The target is Immunity protein 10 from Burkholderiales.

Target sequence: MSTFEFHANCVVTQDPNCEGHLVGFADQDAAQIYLMLQRAYEYDEQDRELGMDTYYVEWCNQENSGYGGIRQFSLHRNLAELVFDPDVSAELDGLHQVSISFELDENQFELLKQALQKIFENSDCLKI

Starting nanobody, numbered sequentially rather than by an antibody scheme: EVQLVESGGGLVQAGGSLRLSCVASGISSSLLLAAWYRQPPGNERDWVATILADETKYADSVKGRFTVSRDNAKNTLYLQMNSLEPEDTATYYCWDVRRNIWGQGTLVTVSS

Modelled complex:
């Protein structure tokens, strides 16, 4: 069971290409630790057949990625805590839990909350 | 095959400016998470700046002098370097963080 903690000095809540919903947490000083969440605006039949009709999660590189499988995402004012299902954990280099600290002003936190609500639309894992 | 090619390096006097480019080829999507690193002669690579989406972060030594930007249409990352100092002398590298691919580097020499 793998648990990790990091401080995100970069938190992003918008895709600059406007192709979907994006939330990213990164420790940019080393640029090697990040968690990224994406959700497309629309899904086609191939996406649904492949199980890609939900949010995408990426952990520290593209090889550590999967679709869905967050059991719980707890959002606090300066901390996010994620617990992953075993199936997606296997795709994320064995990551079972991650705690991400951050510092955001009030407006930035509201944007993060709104972006996460879009990412997890039709999912019941988000706890605010 | 994804490749990153840096360019724009050269010799410049202290106080001058240079603009570096990092052109990505062989990718179908933008450089969403990328970084600039530099390696001073005889030293290890040091972090310079990171861009994730539209957010940028900078090492303390370059804040206010260096600016990262992106042109998604050209798959190009830029590093604008102003008020250059001799300690900025290094080979500058572009890194596609998500794909873990580095460019070859471009040499910047800042003389007094």
């Amino acid at each position: 069971m793998s648990t990790f903690e990091f401080h995100a000095n970069c938190v992003v809540t918008q895709d600059p290409n406007c192709e979907g919903h994006l939330v990213g947490f990164a420790d940019q000083d080393a640029a090697q630790i990040y968690l990224m969440l994406q959700r497309a605006y629309e899904y086609d039949e191939q996406d649904r057949e492949l199980g890609m009709d939900t949010y995408y999660v990426e952990w520290c590189n593209q090889e550590n990625s999967g679709y869905g499988g967050i059991r719980q995402f707890s959002l606090h004012r300066n901390l996010a805590e994620l617990v992953f299902d075993p199936d997606v954990s296997a795709e994320l280099d064995g990551l079972h839990q991650v705690s991400i600290s951050f510092e955001l002003d009030e407006n930035q936190f509201e944007l993060l909350k709104q972006a996460l609500q879009k990412i997890f639309e039709n999912s019941d894992c988000l706890k605010i | 095959e994804v490749q990153l090619v840096e360019s724009g390096g050269g010799l410049v006097q202290a106080g001058g400016s240079l603009r570096l480019s990092c052109v990505a080829s062989g990718i179908s999507s933008s450089l969403l998470l990328a970084a600039w690193y530099r390696q001073p002669p005889g030293n290890e690579r040091d972090w310079v700046a990171t861009i994730l989406a539209d957010e940028t972060k900078y090492a303390d030594s370059v804040k206010g002098r260096f600016t990262v930007s992106r042109d998604n249409a050209k798959n190009t990352l830029y590093l604008q370097m102003n008020s250059l100092e001799p300690e900025d002398t290094a080979t500058y590298y572009c890194w596609d963080v998500r794909r873990n691919i580095w460019g070859q580097g471009t040499l910047v020499t800042v003389s007094s």

All structures and mutation effects described here come from computation, and none has been measured in an experiment.

## Round 1: L33M

Q: The nanobody's L33, in CDR1, rests against the ring of target Y34. What does L33M do?

A: It is predicted to diminish binding sharply, and the variant cannot be placed reliably on the target. Methionine is hydrophobic too, but it is longer, unbranched and more flexible, so leucine's shape may matter here. The starting design remains the parent sequence, on which the next mutations are made.

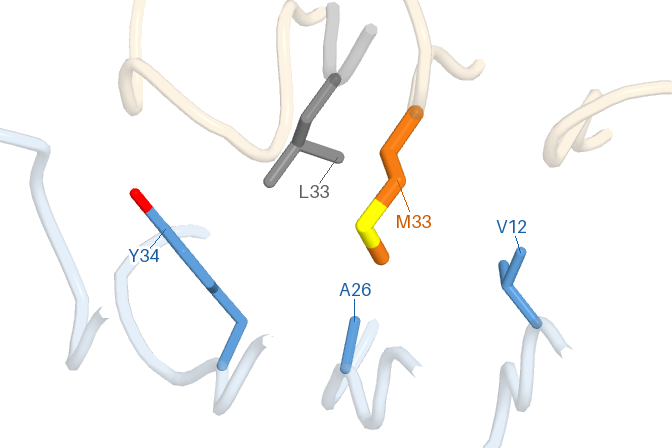
L33M near target V12, A26 and Y34, with the old side chain in gray, the new one in orange and target residues in blue. Dashes in these pictures mark polar contacts in a single prediction; the text follows the consensus of the predictions, so the two can differ.

## Round 2: A53G+R98Y

Q: In CDR2, A53 touches target V12 and P16. In CDR3, R98 lies against target M36, forms a salt bridge with E58 and shares a backbone hydrogen bond with Q62. How does A53G+R98Y fare?

A: The pair is computed to be highly unfavorable and is dropped. No dependable binding mode emerges. Tyrosine cannot keep a salt bridge, and glycine gives up a methyl group while loosening the backbone, so either could be responsible.

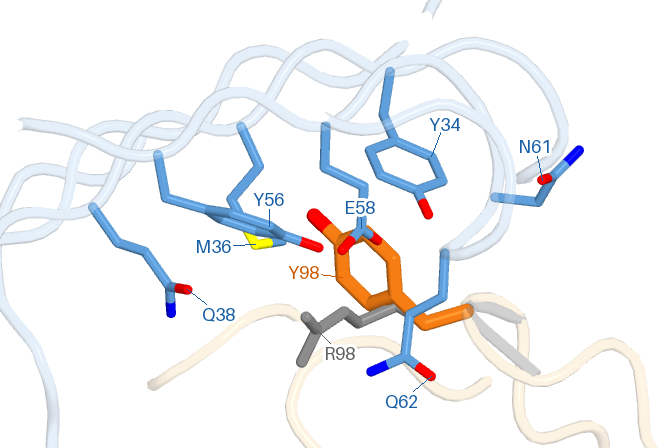
R98Y overlaid on the parent's pose, near target M36, E58 and Q62.

## Round 3: L33I

Q: L33I swaps the CDR1 leucine beside target Y34 for its isomer. What follows?

A: The mutation is predicted to destabilize the complex severely, leaving its geometry uncertain, and L33 stays. Isoleucine has the same volume but branches closer to the backbone. Together with the methionine result, this suggests that hydrophobicity alone is not enough at this position.

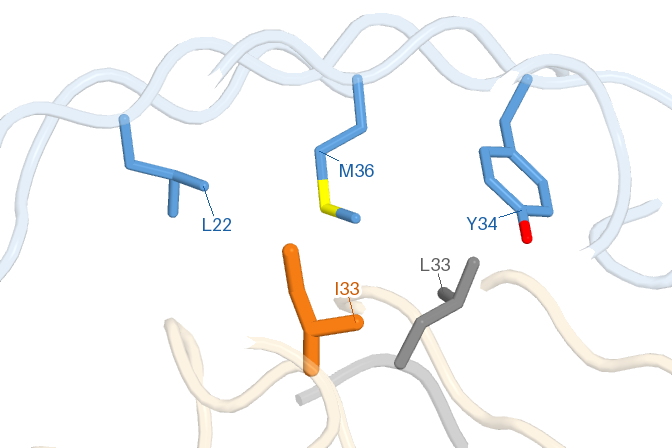
L33I with target L22, Y34 and M36.

## Round 4: I51L

Q: I51, in CDR2, only grazes target Q28. What is the effect of I51L?

A: It is computed to be strongly unfavorable, so the parent sequence stands. The variant has no convincing placement, and so faint a contact does not explain why. One possibility is that I51 supports the shape of CDR2, positioning neighbors that do meet the target.

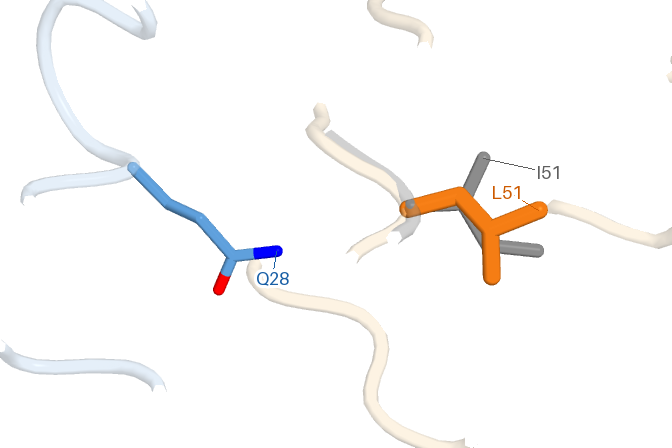
I51L superimposed on the parent's pose, beside target Q28.

## Round 5: L32V+T56H

Q: CDR1's L32 nestles among target P16, L22 and M36, while CDR2's T56 makes no lasting contact. What happens with L32V+T56H?

A: Together they are predicted to diminish binding greatly, and neither is kept. The bound arrangement becomes uncertain. Valine is a carbon shorter than leucine and may not reach the hydrophobic patch, although the histidine could also be the cause.

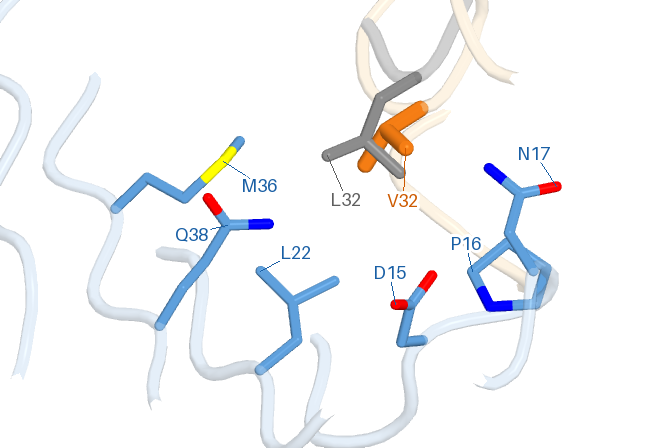
L32V among target P16, L22 and M36.

## Round 6: A53V+E55M

Q: Two CDR2 residues share target V12, with A53 also touching P16 and E55 also touching C10. How does the more hydrophobic A53V+E55M compare?

A: This combination is predicted to destabilize the complex substantially and is discarded. There is no trustworthy structure to inspect. Valine might crowd a space suited to alanine, or the loop might need its polar glutamate, and this round cannot separate the two.

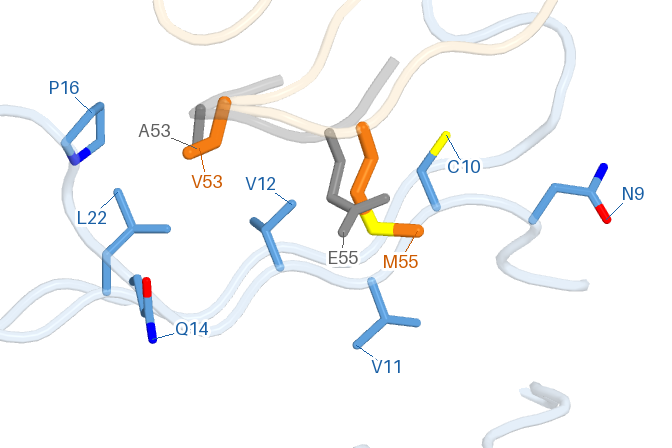
A53V+E55M with target C10, V12 and P16.

## Round 7: D54T

Q: D54, in CDR2, has only a glancing contact with target P16. What comes of D54T?

A: The swap is computed to be very unfavorable, and D54 remains. The variant finds no well-defined position, which the contacts do not account for. Aspartate often supports tight turns, so the cost may lie within the loop itself.

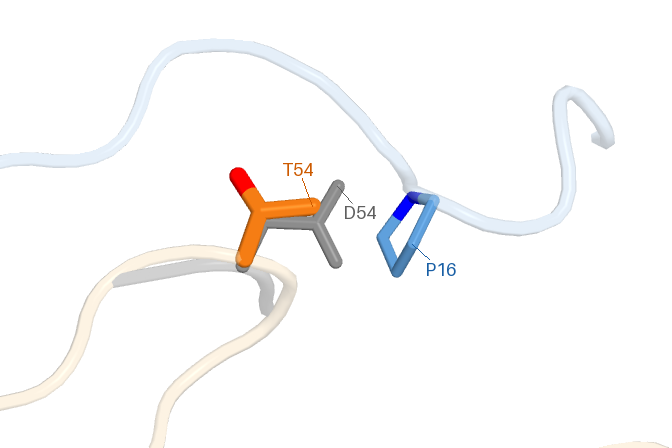
D54T laid over the parent's pose, next to target P16.

## Round 8: K57R

Q: K57, in CDR2, hydrogen-bonds to the backbone of target N9 and lies along N9, C10 and Q28. K57R keeps the positive charge, but does it change anything?

A: It is predicted to boost binding and joins the parent sequence. R57 still touches target N9 and Q28, trading the hydrogen bond and the C10 contact for a salt bridge with D29. The backbone of nanobody E55 also gains a hydrogen bond to target Q28. Arginine's longer reach toward the aspartate may help in this setting, though that does not make the salt bridge essential.

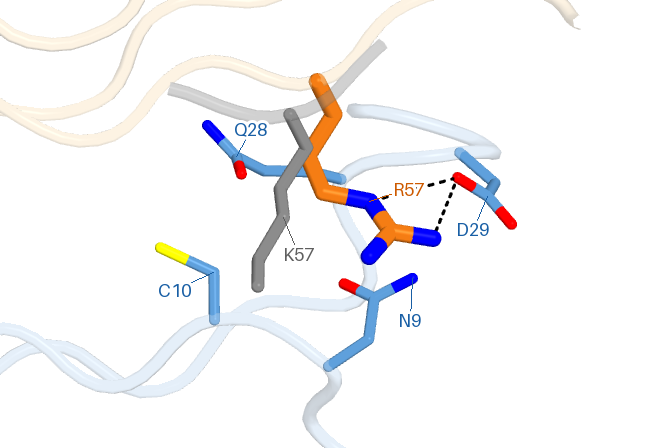
K57R with target N9, C10, Q28 and D29.

## Round 9: N100H

Q: N100, in CDR3, has no consistent partner on the target. What does N100H do to the new parent sequence?

A: In this background it is predicted to diminish binding steeply, and it is set aside. The complex can no longer be modeled with confidence. Since the asparagine has no steady interaction to lose, the contacts leave this result unexplained.

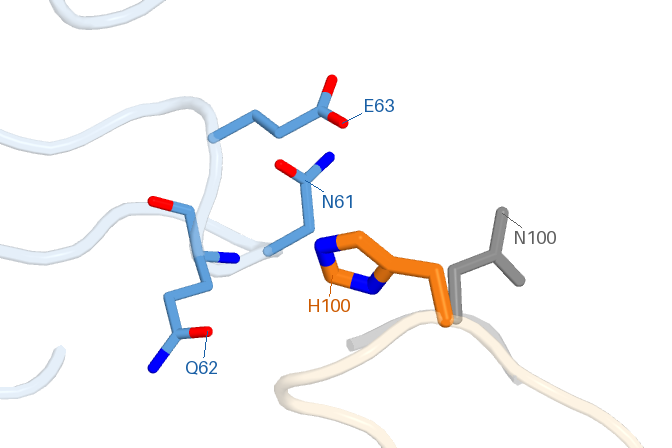
N100H overlaid on the parent's pose, near target N61, Q62 and E63.

## Round 10: A53S

Q: The methyl group of CDR2's A53 meets target V12 and P16. What if A53S adds a hydroxyl?

A: That single oxygen is computed to be highly unfavorable, so alanine stays. No reliable bound structure results. Valine and proline side chains offer a hydroxyl no hydrogen-bonding partner, so the site probably prefers something small and nonpolar. The earlier pairs containing glycine and valine are consistent with a close fit around alanine.

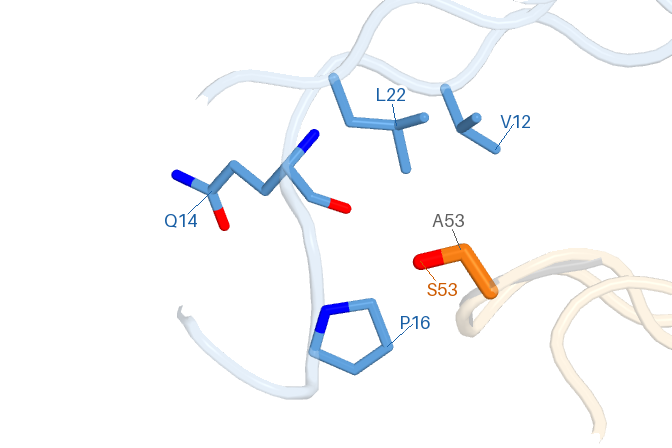
A53S superimposed on the parent's pose, with target V12, Q14, P16 and L22.

## Round 11: L52F

Q: L52, in CDR2, sits against C10 and V12 on a target strand. How does the larger, aromatic L52F fare?

A: It is predicted to stabilize the complex and is carried forward alongside K57R. F52 keeps leucine's partners and also reaches target G24, A26 and M36. Glycine and alanine take up little room, so they likely leave a hollow on the sheet that the ring can fill.

The surroundings adjust too. Nanobody L33 gains contact with target A31, and R57 with target C10, while nanobody T50 loses its interactions with target Q28 and E55 loses its hydrogen bond there.

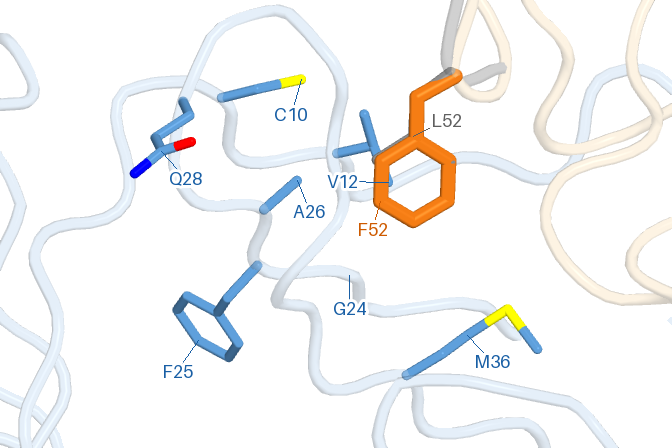
L52F with target C10, V12, G24, A26 and M36.

## Round 12: S29T

Q: The nanobody's S29, in CDR1, just brushes target E19. Does S29T make a difference?

A: The mutation is computed to be roughly neutral, and the parent sequence is unchanged. T29 holds no persistent contact with the target, so its extra methyl group probably has little to help or hinder.

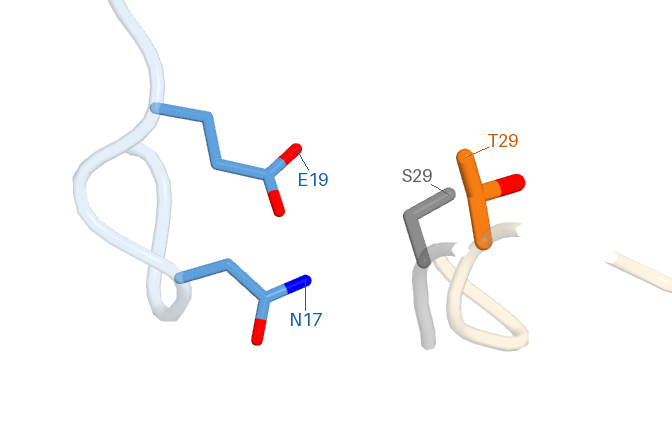
S29T near target N17 and E19.

## Round 13: S30A+R57F

Q: CDR1's S30 hydrogen-bonds to target N17. CDR2's R57 now bonds to the backbone of target N9 and touches C10 and D29. What happens when S30A+R57F makes both nonpolar?

A: Predicted binding stays about the same, and the pair is not adopted. A30 only skims target N17, which also loses its hydrogen bond to nanobody framework residue N72. F57 lies against target N9, C10 and Q28. The ring's packing may offset the lost polar interactions, or those interactions may be worth little.

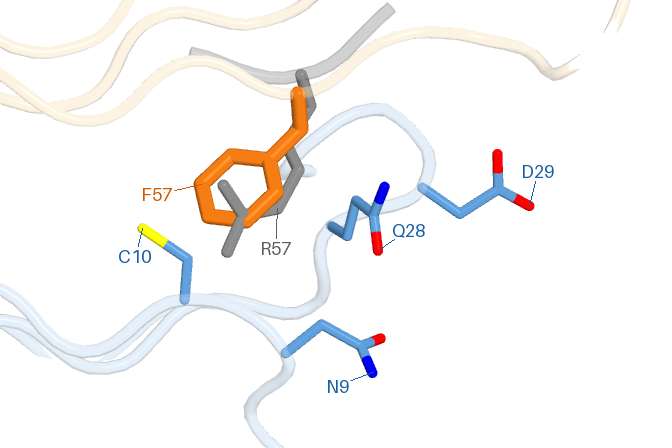
R57F with target N9, C10, Q28 and D29.

## Round 14: S30G+R57K

Q: S30G+R57K removes the CDR1 hydroxyl that bonds to target N17 and restores lysine where R57 meets target N9, C10 and D29. What is the result?

A: The computed effect is close to neutral, so the parent sequence holds. G30 keeps a faint contact with target N17, while K57 bonds to the N9 backbone and touches N9 and C10. Arginine's earlier advantage may have faded with F52 present, although the glycine could be masking a difference.

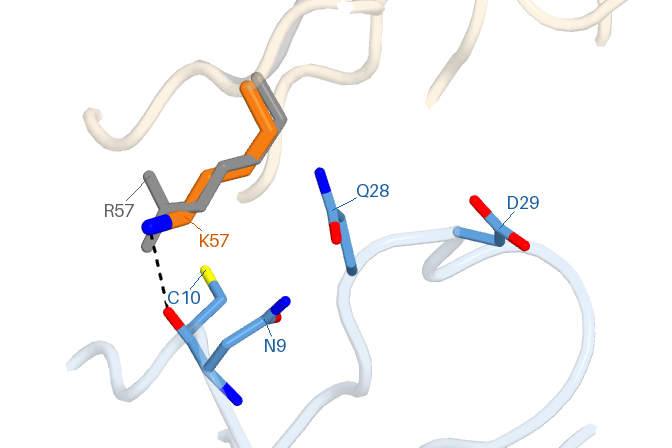
R57K beside target N9, C10, Q28 and D29.

## Round 15: L32I+A53P

Q: L32 in CDR1 contacts target P16, L22 and M36, and A53 in CDR2 contacts target V12 and P16. How does this patch respond to L32I+A53P?

A: The pair is predicted to destabilize the complex greatly and is rejected. No clear docking arrangement remains. Isoleucine moves a branch point and proline constrains the backbone, so either might spoil the fit around target P16.

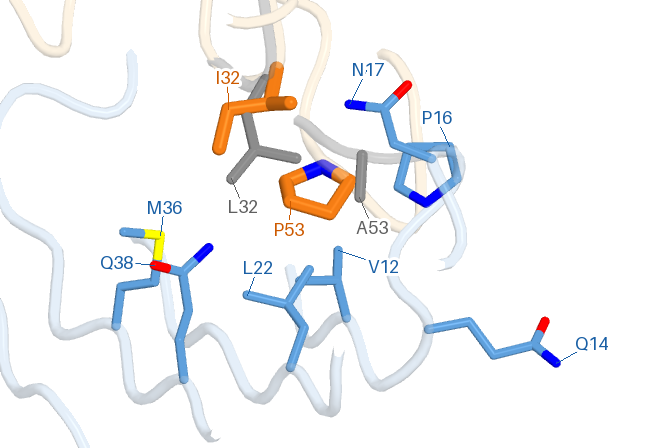
L32I+A53P laid over the parent's pose, with target V12, P16, L22 and M36.

## Round 16: F52A

Q: CDR2's F52 covers target C10, V12, G24, A26 and M36. What does trimming it with F52A do?

A: Removing the ring is predicted to diminish binding drastically, and F52 is retained. The variant lacks a credible placement on the target. A methyl group presumably leaves bare the surface that leucine covers in part and phenylalanine covers more fully.

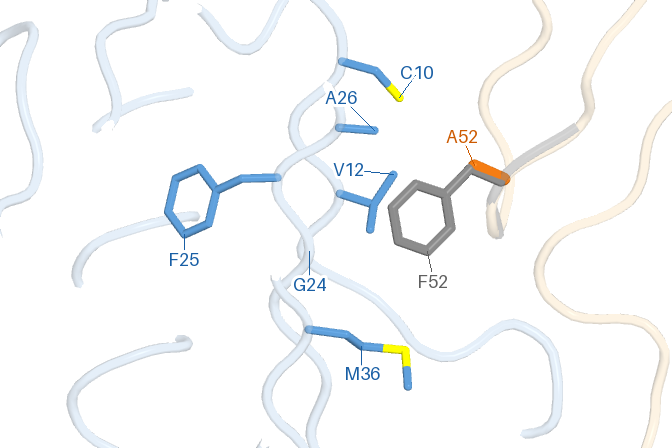
F52A overlaid on the parent's pose, with target C10, V12, G24, A26 and M36.

## Round 17: S30Q+F52L

Q: S30Q+F52L lengthens the CDR1 residue bonded to target N17 and returns leucine to the CDR2 site over target C10, V12, G24, A26 and M36. Where does the balance fall?

A: The combination is computed to be unfavorable and is not kept. Q30 hydrogen-bonds to target D15 and N17, and nanobody T50 and E55 recover their bonds to target Q28. However, L52 reaches only target C10 and V12, nanobody L33 loses target A31, and R57 loses its bond to target N9 and its contact with C10. These shifts largely reverse round 11, suggesting that the ring is worth more than the added hydrogen bonds.

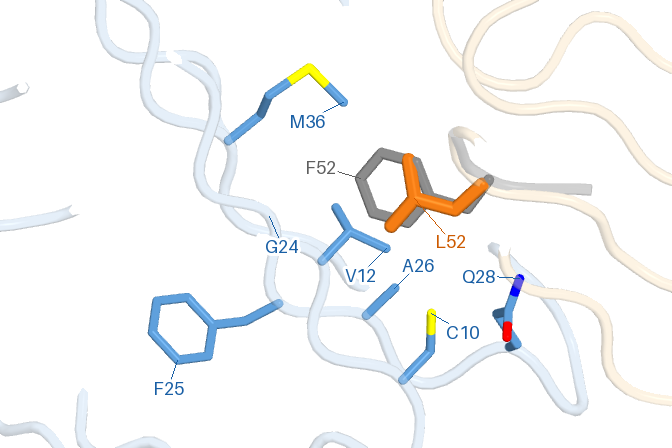
F52L with target C10, V12, G24, A26, Q28 and M36.

## Round 18: R99G+N100H

Q: In CDR3, R99 makes only marginal contact with target Q62, and N100 has no regular partner. What does R99G+N100H bring?

A: The pair is predicted to boost binding and enters the parent sequence. H100 hydrogen-bonds to the backbone of target C60, and both bonds to and leans against N61. G99 still only grazes target Q62. Elsewhere, nanobody S30 loses its bond to target N17, and R57 its contact with target C10.

N100H alone is computed to be very unfavorable in round 9, so context matters. Glycine may give the loop the freedom to position the histidine, but F52 has also arrived since then, and R99G is never tested alone.

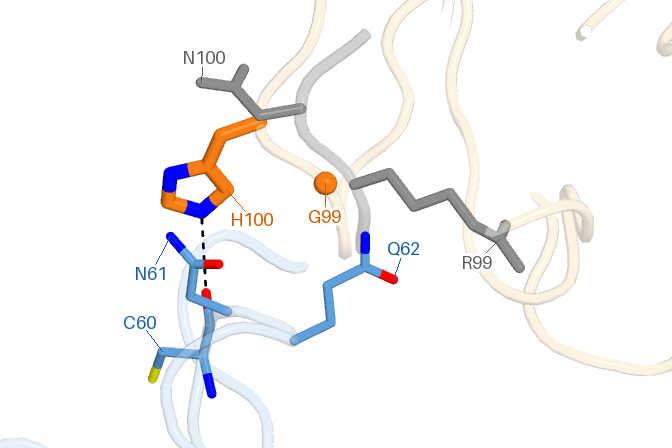
R99G+N100H with target C60, N61 and Q62.

## The final design

The best design carries L52F+K57R+R99G+N100H. It is computed to be far more favorable than the start, and its interface is modeled with confidence.

Final sequence: EVQLVESGGGLVQAGGSLRLSCVASGISSSLLLAAWYRQPPGNERDWVATIFADETRYADSVKGRFTVSRDNAKNTLYLQMNSLEPEDTATYYCWDVRGHIWGQGTLVTVSS

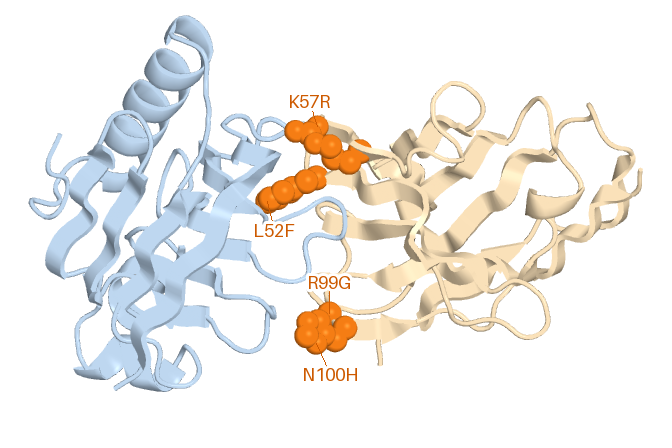
The final complex, with the target in pale blue, the nanobody in pale orange and the side chains that differ from the start as orange spheres.

## What this target wants

The predictions favor closely fitted hydrophobic side chains over the target's sheet and neighboring loops. The clearest case is nanobody position 52, where phenylalanine spans target C10, V12, G24, A26 and M36, leucine does less well and alanine does far worse. Around it, they favor leucine at 33 against target Y34 and alanine at 53 against target V12 and P16. Leucine at 32, against target P16 and L22, also looks worth keeping, though it is changed only in pairs.

Among polar interactions, the predictions favor nanobody H100 together with G99, reaching target C60 and N61. The best design also retains nanobody R98, with its salt bridge to target E58, and E55, against target C10 and V12, although neither is tested alone. Arginine is a reasonable choice at nanobody position 57, but with F52 present, positions 29, 30 and 57 appear tolerant.

The modeled results argue against shrinking nanobody residue 52, making 53 polar or reshaping 33. They also argue against assuming that a residue with little target contact is free to change, since I51L and D54T are each predicted to diminish binding sharply.